# A helical minibinder against ribosomal protein bL21

The starting design was an 86-residue minibinder that laid its first and third helices against the strands and neighboring loops of bL21, a protein of the bacterial large ribosomal subunit.

Target sequence: MRAVVTVKGMQFTVEPNDIIDVPYDRKLTEGETVTLDNVLLLEKDDKTIVGEPTVKGARVIAAVKGTIRGEKVIAFKKKRRTGYKRKIGHRQSYSRLEIIEIKG

Starting binder: GKSLAEQLEEILAELEKAKSEEEFDKVEKKIKKLAKSKKEALYIYLNISAFVEMRIRDLEKKKGSSKEMRLLREFIERARKWAESQ

Computed backbone of the complex, before any changes:
């Protein structure tokens, strides 16, 4: 059984035992479980169920594994009069989830 | 009648079986006829792209046909351009 879920505007294709990194959420506490219920598409018994826009009754149960930081991302800004590009570095934080079960 | 989601589910079943350029072209024509608005075209594209991603993952895991994966990538690129042009 596989599912496509949306989390904070991003889509994730998941199956049991997958590890995914979603946008950081301070409410996601390591050692707890969460339910992802914005399921857009569900693959079950070799059939694909399409949501309207979500699949009713479908949900993904995941364990919160902790917080991880991504690679430094360099953003370019262009000043109008000089055409100069300036590098601005920042690091994105992610919440790491382990997919336990897909229900639906 | 059938809902948009139900009709799309039937089209996804056809897409799963498609292996030739001609079969992908037939599915593409059905997708284009199904959408009645830009909103519906984007909804259809979202679901098609999710399905194709899962299919490509399966082919990569079993070291499946590089031709089939290429056709799937070409198909989804045409679908993206179509949806954006609506």
């Amino acid at each position: 059984m596989r599912a496509v879920v949306t989390v904070k505007g991003m889509q994730f294709t998941v199956e049991p035992n997958d590890i995914i990194d979603v946008p950081y959420d301070r409410k996601l506490t390591e050692g707890e479980t969460v339910t992802l219920d914005n399921v857009l598409l569900l693959e079950k018994d070799d059939k694909t169920i399409v949501g309207e826009p979500t699949v009713k009754g479908a949900r993904v149960i995941a364990a919160v594994k902790g917080t991880i930081r991504g690679e430094k991302v360099i953003a370019f800004k262009k000043k109008r009069r000089t055409g100069y590009k300036r590098k601005i570095g920042h690091r994105q934080s992610y919440s790491r989830l382990e997919i336990i079960e897909i229900k639906g | 009648g059938k809902s948009l989601a139900e009709q799309l589910e039937e089209i996804l079943a056809e897409l799963e079986k498609a292996k030739s350029e001609e079969e992908f072209d037939k599915v593409e024509k059905k997708i284009k006829k199904l959408a009645k608005s830009k909103k519906e075209a984007l909804y259809i594209y979202l679901n098609i792209s999710a399905f194709v991603e899962m299919r490509i993952r399966d082919l990569e895991k079993k070291k499946g046909s590089s031709k089939e994966m290429r056709l799937l990538r070409e198909f989804i690129e045409r679908a993206r351009k179509w949806a954006e042009s609506q």

Helix 1 ran along target residues Thr48 to Glu52. Helix 3 crossed the target's Val4, Leu41 and Val50 and reached toward its Arg2, Thr13 and Glu15. Every structure and binding outcome here was predicted by computer, and none was measured.

## Along helices 1 and 3

The binder edit p.Glu9Lys was predicted to destabilize the complex. Glu9 had rested against target Ile49 and Val50 and hydrogen-bonded to the Val50 backbone. The mutant had no reliable pose, perhaps because lysine cannot accept a hydrogen bond as a carboxylate does.

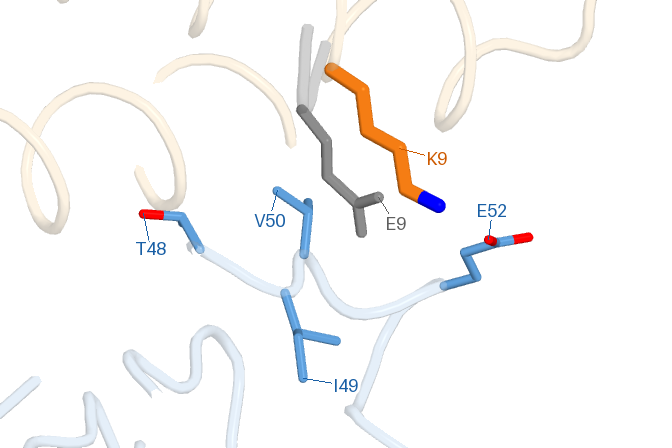
Binder p.Glu9Lys near target Ile49 and Val50, with the old side chain gray, the new one orange and target residues blue. Throughout, dashed lines are the polar contacts of just the one model drawn; the discussion ignores those that don't recur across predictions.

With p.Met54Asn, the predicted complex was also less stable. Met54 had packed against target Arg2 and Thr13, its backbone hydrogen-bonding to Arg2. Short, polar asparagine probably could not replace that packing, though its placement was uncertain.

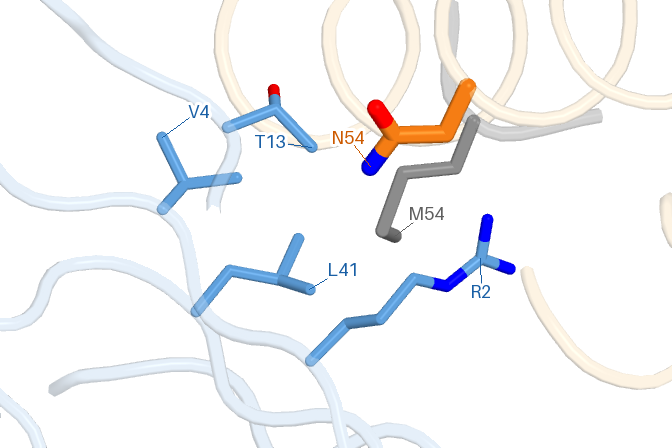
Binder p.Met54Asn, overlaid on the earlier pose, near target Arg2 and Thr13.

The edit p.Ala5Thr was expected to destabilize the complex. Ala5 had nestled against target Val50 and Glu52, where a branched side chain may have lacked room. No dependable arrangement emerged.

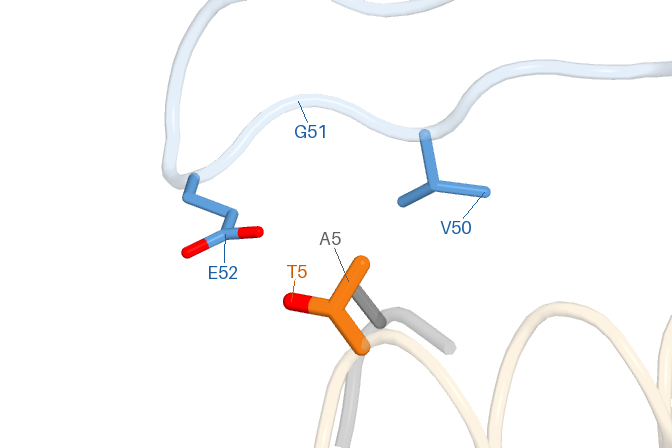
Binder p.Ala5Thr near target Val50, Gly51 and Glu52.

At the same position, p.Ala5Pro lowered predicted stability and left the docking unresolved. Proline is bulkier than alanine and constrains the backbone, and either property could have disturbed the fit against target Val50.

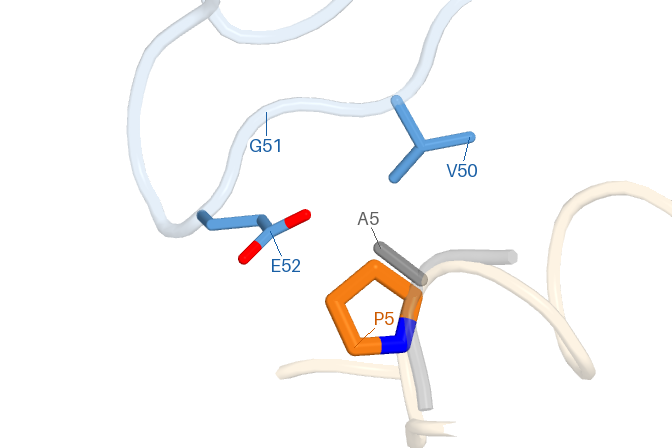
Binder p.Ala5Pro beside target Val50, Gly51 and Glu52.

Destabilization was also predicted for p.Asp58Glu. Asp58 had formed a salt bridge with target Arg2. Glutamate kept the charge but gave no trustworthy pose, suggesting that side-chain length mattered too.

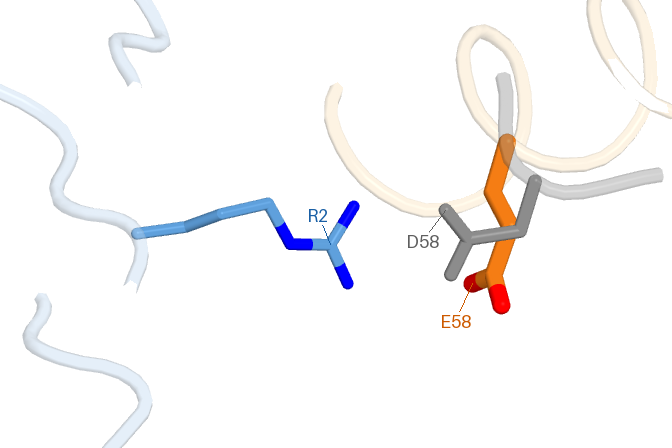
Binder p.Asp58Glu near target Arg2.

The p.Phe51Asn mutant had a less stable modelled complex, of uncertain geometry. Phe51 had only grazed target Thr48, so its contacts explained little. The ring may have supported the binder's own fold.

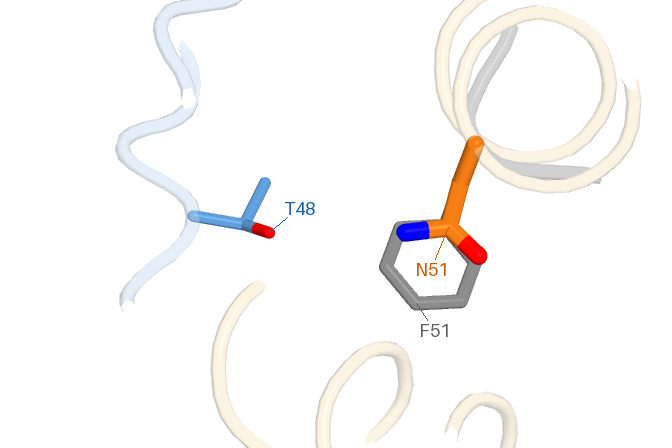
Binder p.Phe51Asn near target Thr48.

Next, p.Glu53Leu was predicted to destabilize the complex, and the binder could not be placed with confidence. Glu53 had hydrogen-bonded to target Thr13, and a nonpolar side chain may have suited those polar surroundings poorly.

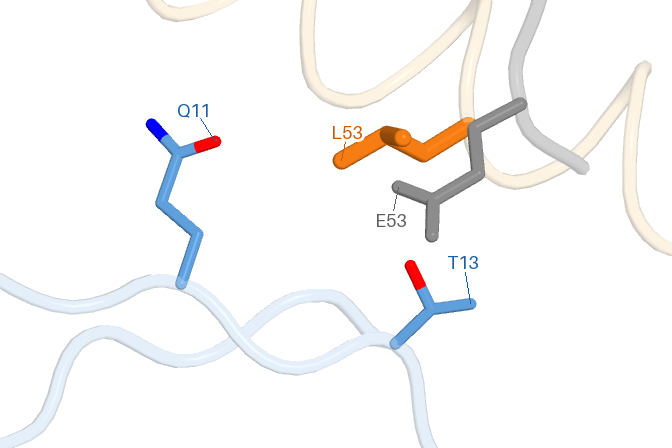
Binder p.Glu53Leu near target Gln11 and Thr13.

Predicted stability fell with p.Leu12Ala as well. Leu12 had leaned on target Thr48, which alanine was probably too short to reach, although the mutant's pose was unclear. The starting sequence remained the best design so far.

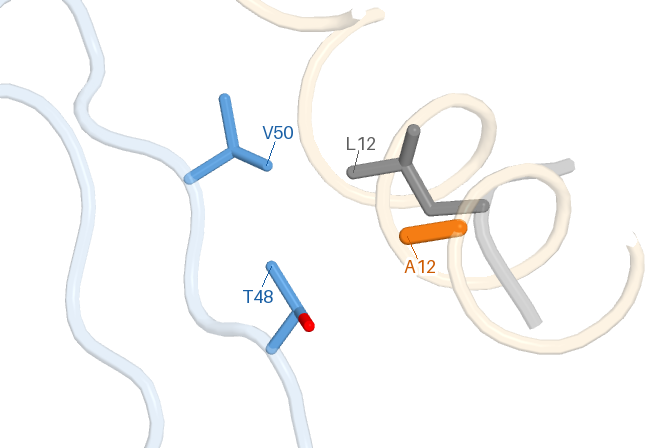
Binder p.Leu12Ala near target Thr48 and Val50.

## The loop at target Asp46

The edit p.Glu16Lys was predicted to stabilize the complex. Glu16 had merely brushed target Asp46, one acid beside another. Lys16 formed a salt bridge with that residue and a hydrogen bond to its backbone, apparently turning repulsion into attraction. This mutant became the best design so far.

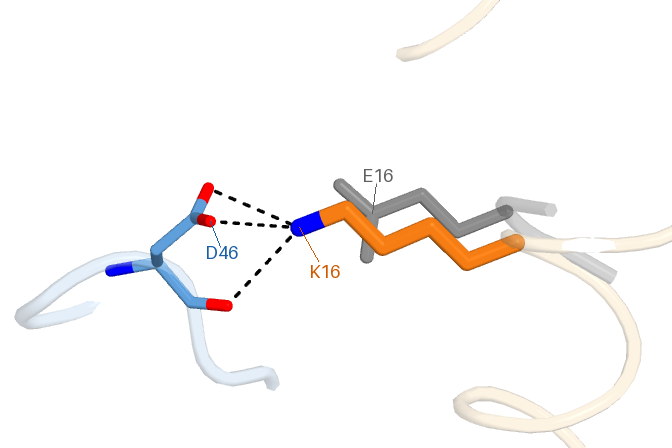
Binder p.Glu16Lys near target Asp46.

## The flanks at binder positions 54 and 5

With Lys16 carried forward, p.Met54Val was predicted to destabilize the complex severely. Met54 had been lying against target Arg2, Thr13 and Glu43. Valine is nonpolar but short and branched, and it yielded no convincing pose, so hydrophobicity alone seemed insufficient.

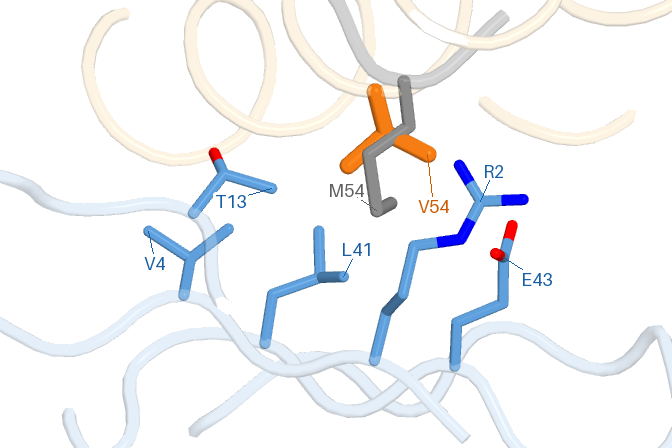
Binder p.Met54Val near target Arg2, Thr13 and Glu43.

A large predicted destabilization also followed p.Met54Gln, again without a settled pose. Glutamine has roughly methionine's reach but ends in a polar amide. Together, the three replacements suggested that this site needed both length and nonpolar character.

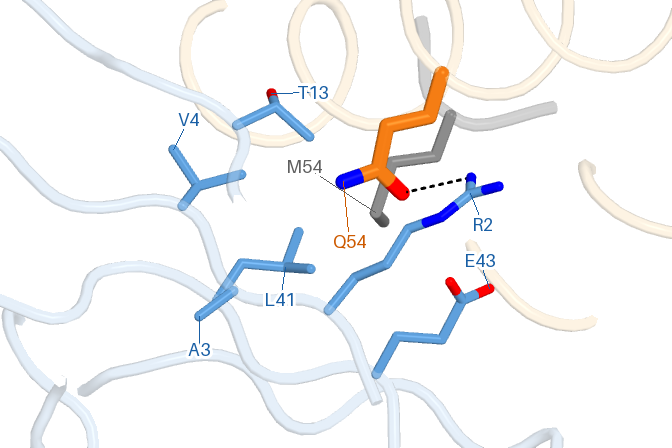
Binder p.Met54Gln among target Arg2, Val4, Thr13, Leu41 and Glu43.

On helix 1, p.Ala5Tyr was expected to destabilize the complex greatly. Its docking was doubtful, but an aromatic ring probably crowded the space where alanine had met target Val50 and Glu52. The Lys16 design remained the best so far.

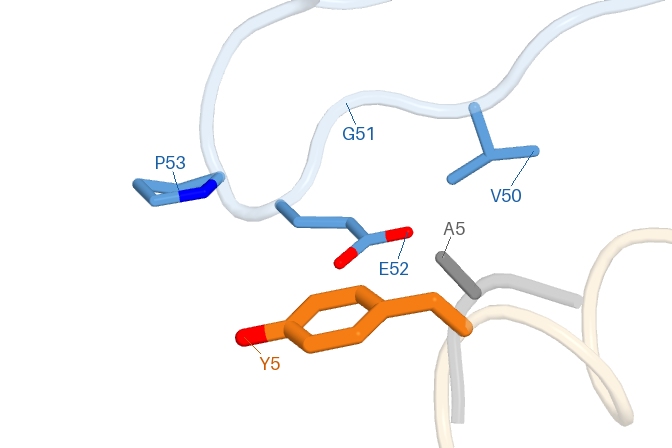
Binder p.Ala5Tyr near target Val50, Gly51, Glu52 and Pro53.

## In and around the patch at target Leu40 and Leu41

The edit p.Ala50Leu was predicted to stabilize the complex greatly. Binder Ala50 had touched only target Val4, whereas leucine also reached Leu40 and Leu41, apparently filling a hydrophobic space. Elsewhere, binder Ala5 lost its contact with target Val50, and binder Glu53 its hydrogen bond to target Thr13, so neither interaction seemed indispensable. Leu50 joined Lys16 in the best design so far.

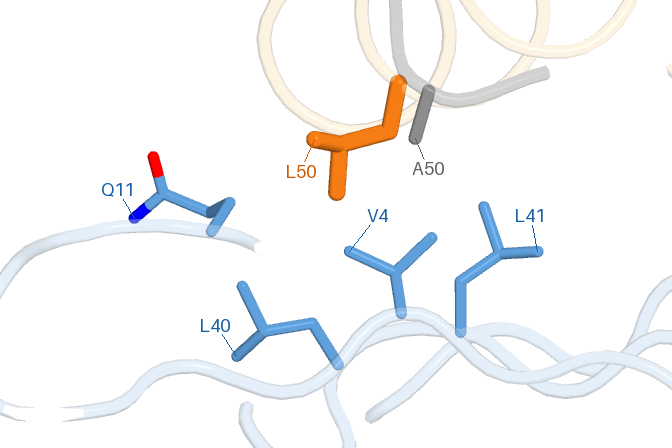
Binder p.Ala50Leu near target Val4, Gln11, Leu40 and Leu41.

In that background, the reversal p.Lys16Glu sharply destabilized the predicted complex and left no credible pose. It removed the salt bridge partner of target Asp46 and restored a like charge. The pairing seemed to matter even with binder Leu50 present, and Lys16 stayed.

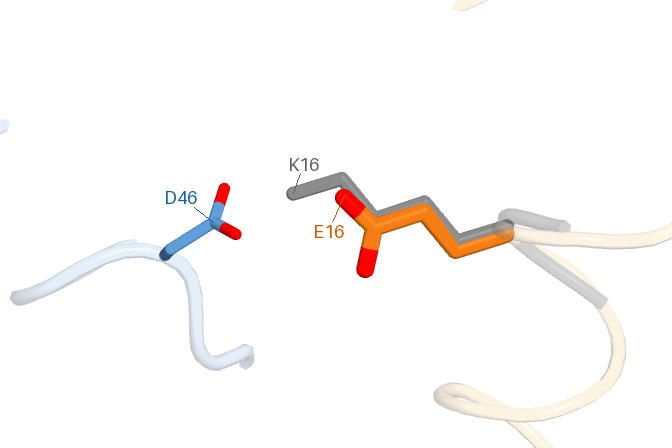
Binder p.Lys16Glu, overlaid on the earlier pose, near target Asp46.

For p.Asn47Met, the prediction was a more stable complex. Asn47 had been touching only target Val50, while methionine also covered Leu40 and Leu41. A flexible, nonpolar chain probably suited these aliphatic residues better than an amide did. Binder Ala5 regained target Val50 and binder Leu50 picked up target Gln11, though binder Met54 lost a contact with target Leu41. This mutant became the best design so far.

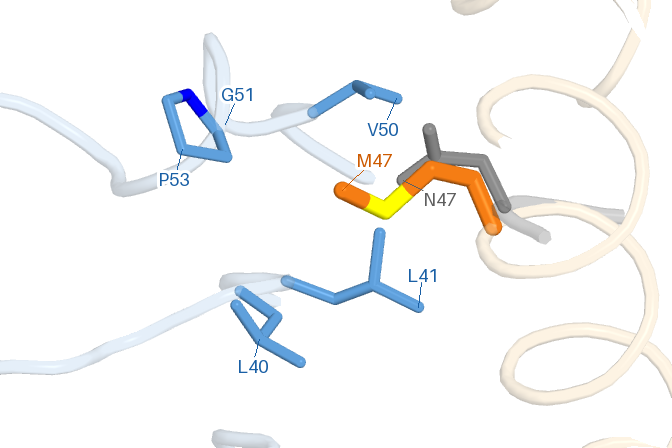
Binder p.Asn47Met near target Leu40, Leu41 and Val50.

The reversal p.Leu50Ala was predicted to destabilize this complex. Alanine kept target Val4 and Leu41 but gave up Gln11 and Leu40. Binder Leu46 now reached target Leu40, and binder Arg57 formed salt bridges with target Glu15 and Asp18, but these gains apparently did not repay the lost packing. Leu50 was retained.

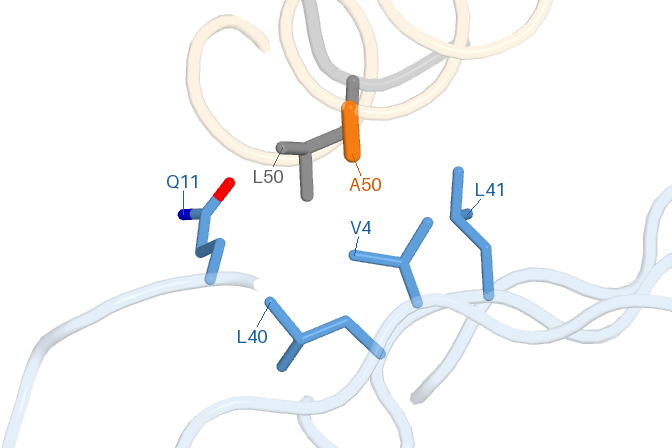
Binder p.Leu50Ala beside target Val4, Gln11, Leu40 and Leu41.

The edit p.Ser49Lys left predicted stability essentially unchanged. Neither serine nor lysine made a lasting contact with the target, which probably explained the tolerance. Elsewhere, binder Met54 gained target Val4, while binder Leu12 and Leu50 lost target Thr48 and Leu41, respectively. The edit was not carried forward.

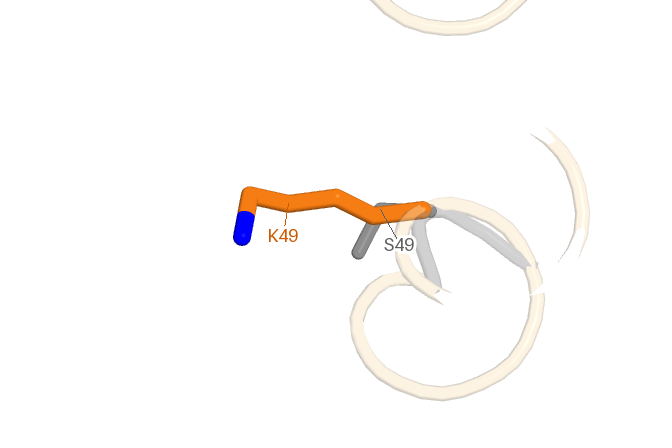
Binder p.Ser49Lys, with no target residue close enough to be drawn.

## The whole interface

The best design overall carried p.Glu16Lys, p.Asn47Met and p.Ala50Leu. Its complex was predicted to be far more stable than the starting one, with a confidently modelled interface.

Final binder: GKSLAEQLEEILAELKKAKSEEEFDKVEKKIKKLAKSKKEALYIYLMISLFVEMRIRDLEKKKGSSKEMRLLREFIERARKWAESQ

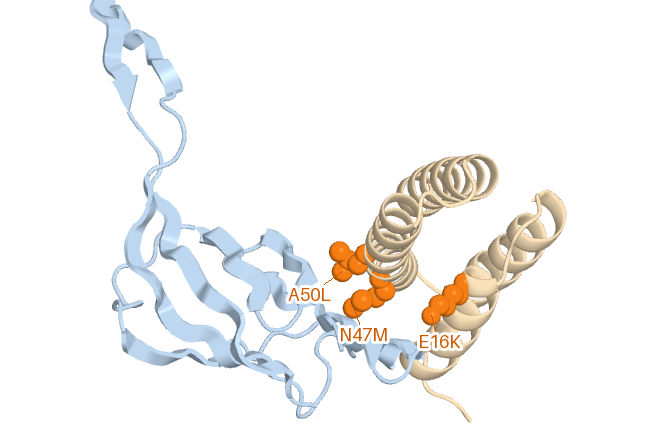
The final complex, with the target pale blue, the binder pale orange and the side chains that differ from the start as orange spheres.

The predictions favored a binder that covered the target's hydrophobic patch of Val4, Leu40, Leu41 and Val50 with sizeable nonpolar side chains, here methionine at binder position 47 and leucine at 50. They also favored a positive charge at binder position 16, facing target Asp46.

Around these, the models preferred to keep the binder's long, nonpolar Met54 against target Arg2 and Thr13, its Asp58 paired with target Arg2, and its Glu9 bonded to the backbone of target Val50. Binder Leu12 and Phe51 supplied nonpolar bulk beside target Thr48, while position 5 did best with a small alanine.

The predictions argued against an acid facing target Asp46, and against bulk or proline at binder position 5. They also disfavored short or polar replacements for the binder's Met54, trimming its Leu12 or Leu50, lysine at 9, asparagine at 51 and leucine at 53. Even lengthening binder Asp58 to glutamate was unfavorable. Where several substitutions left the pose uncertain, their direction was clearer than their cause.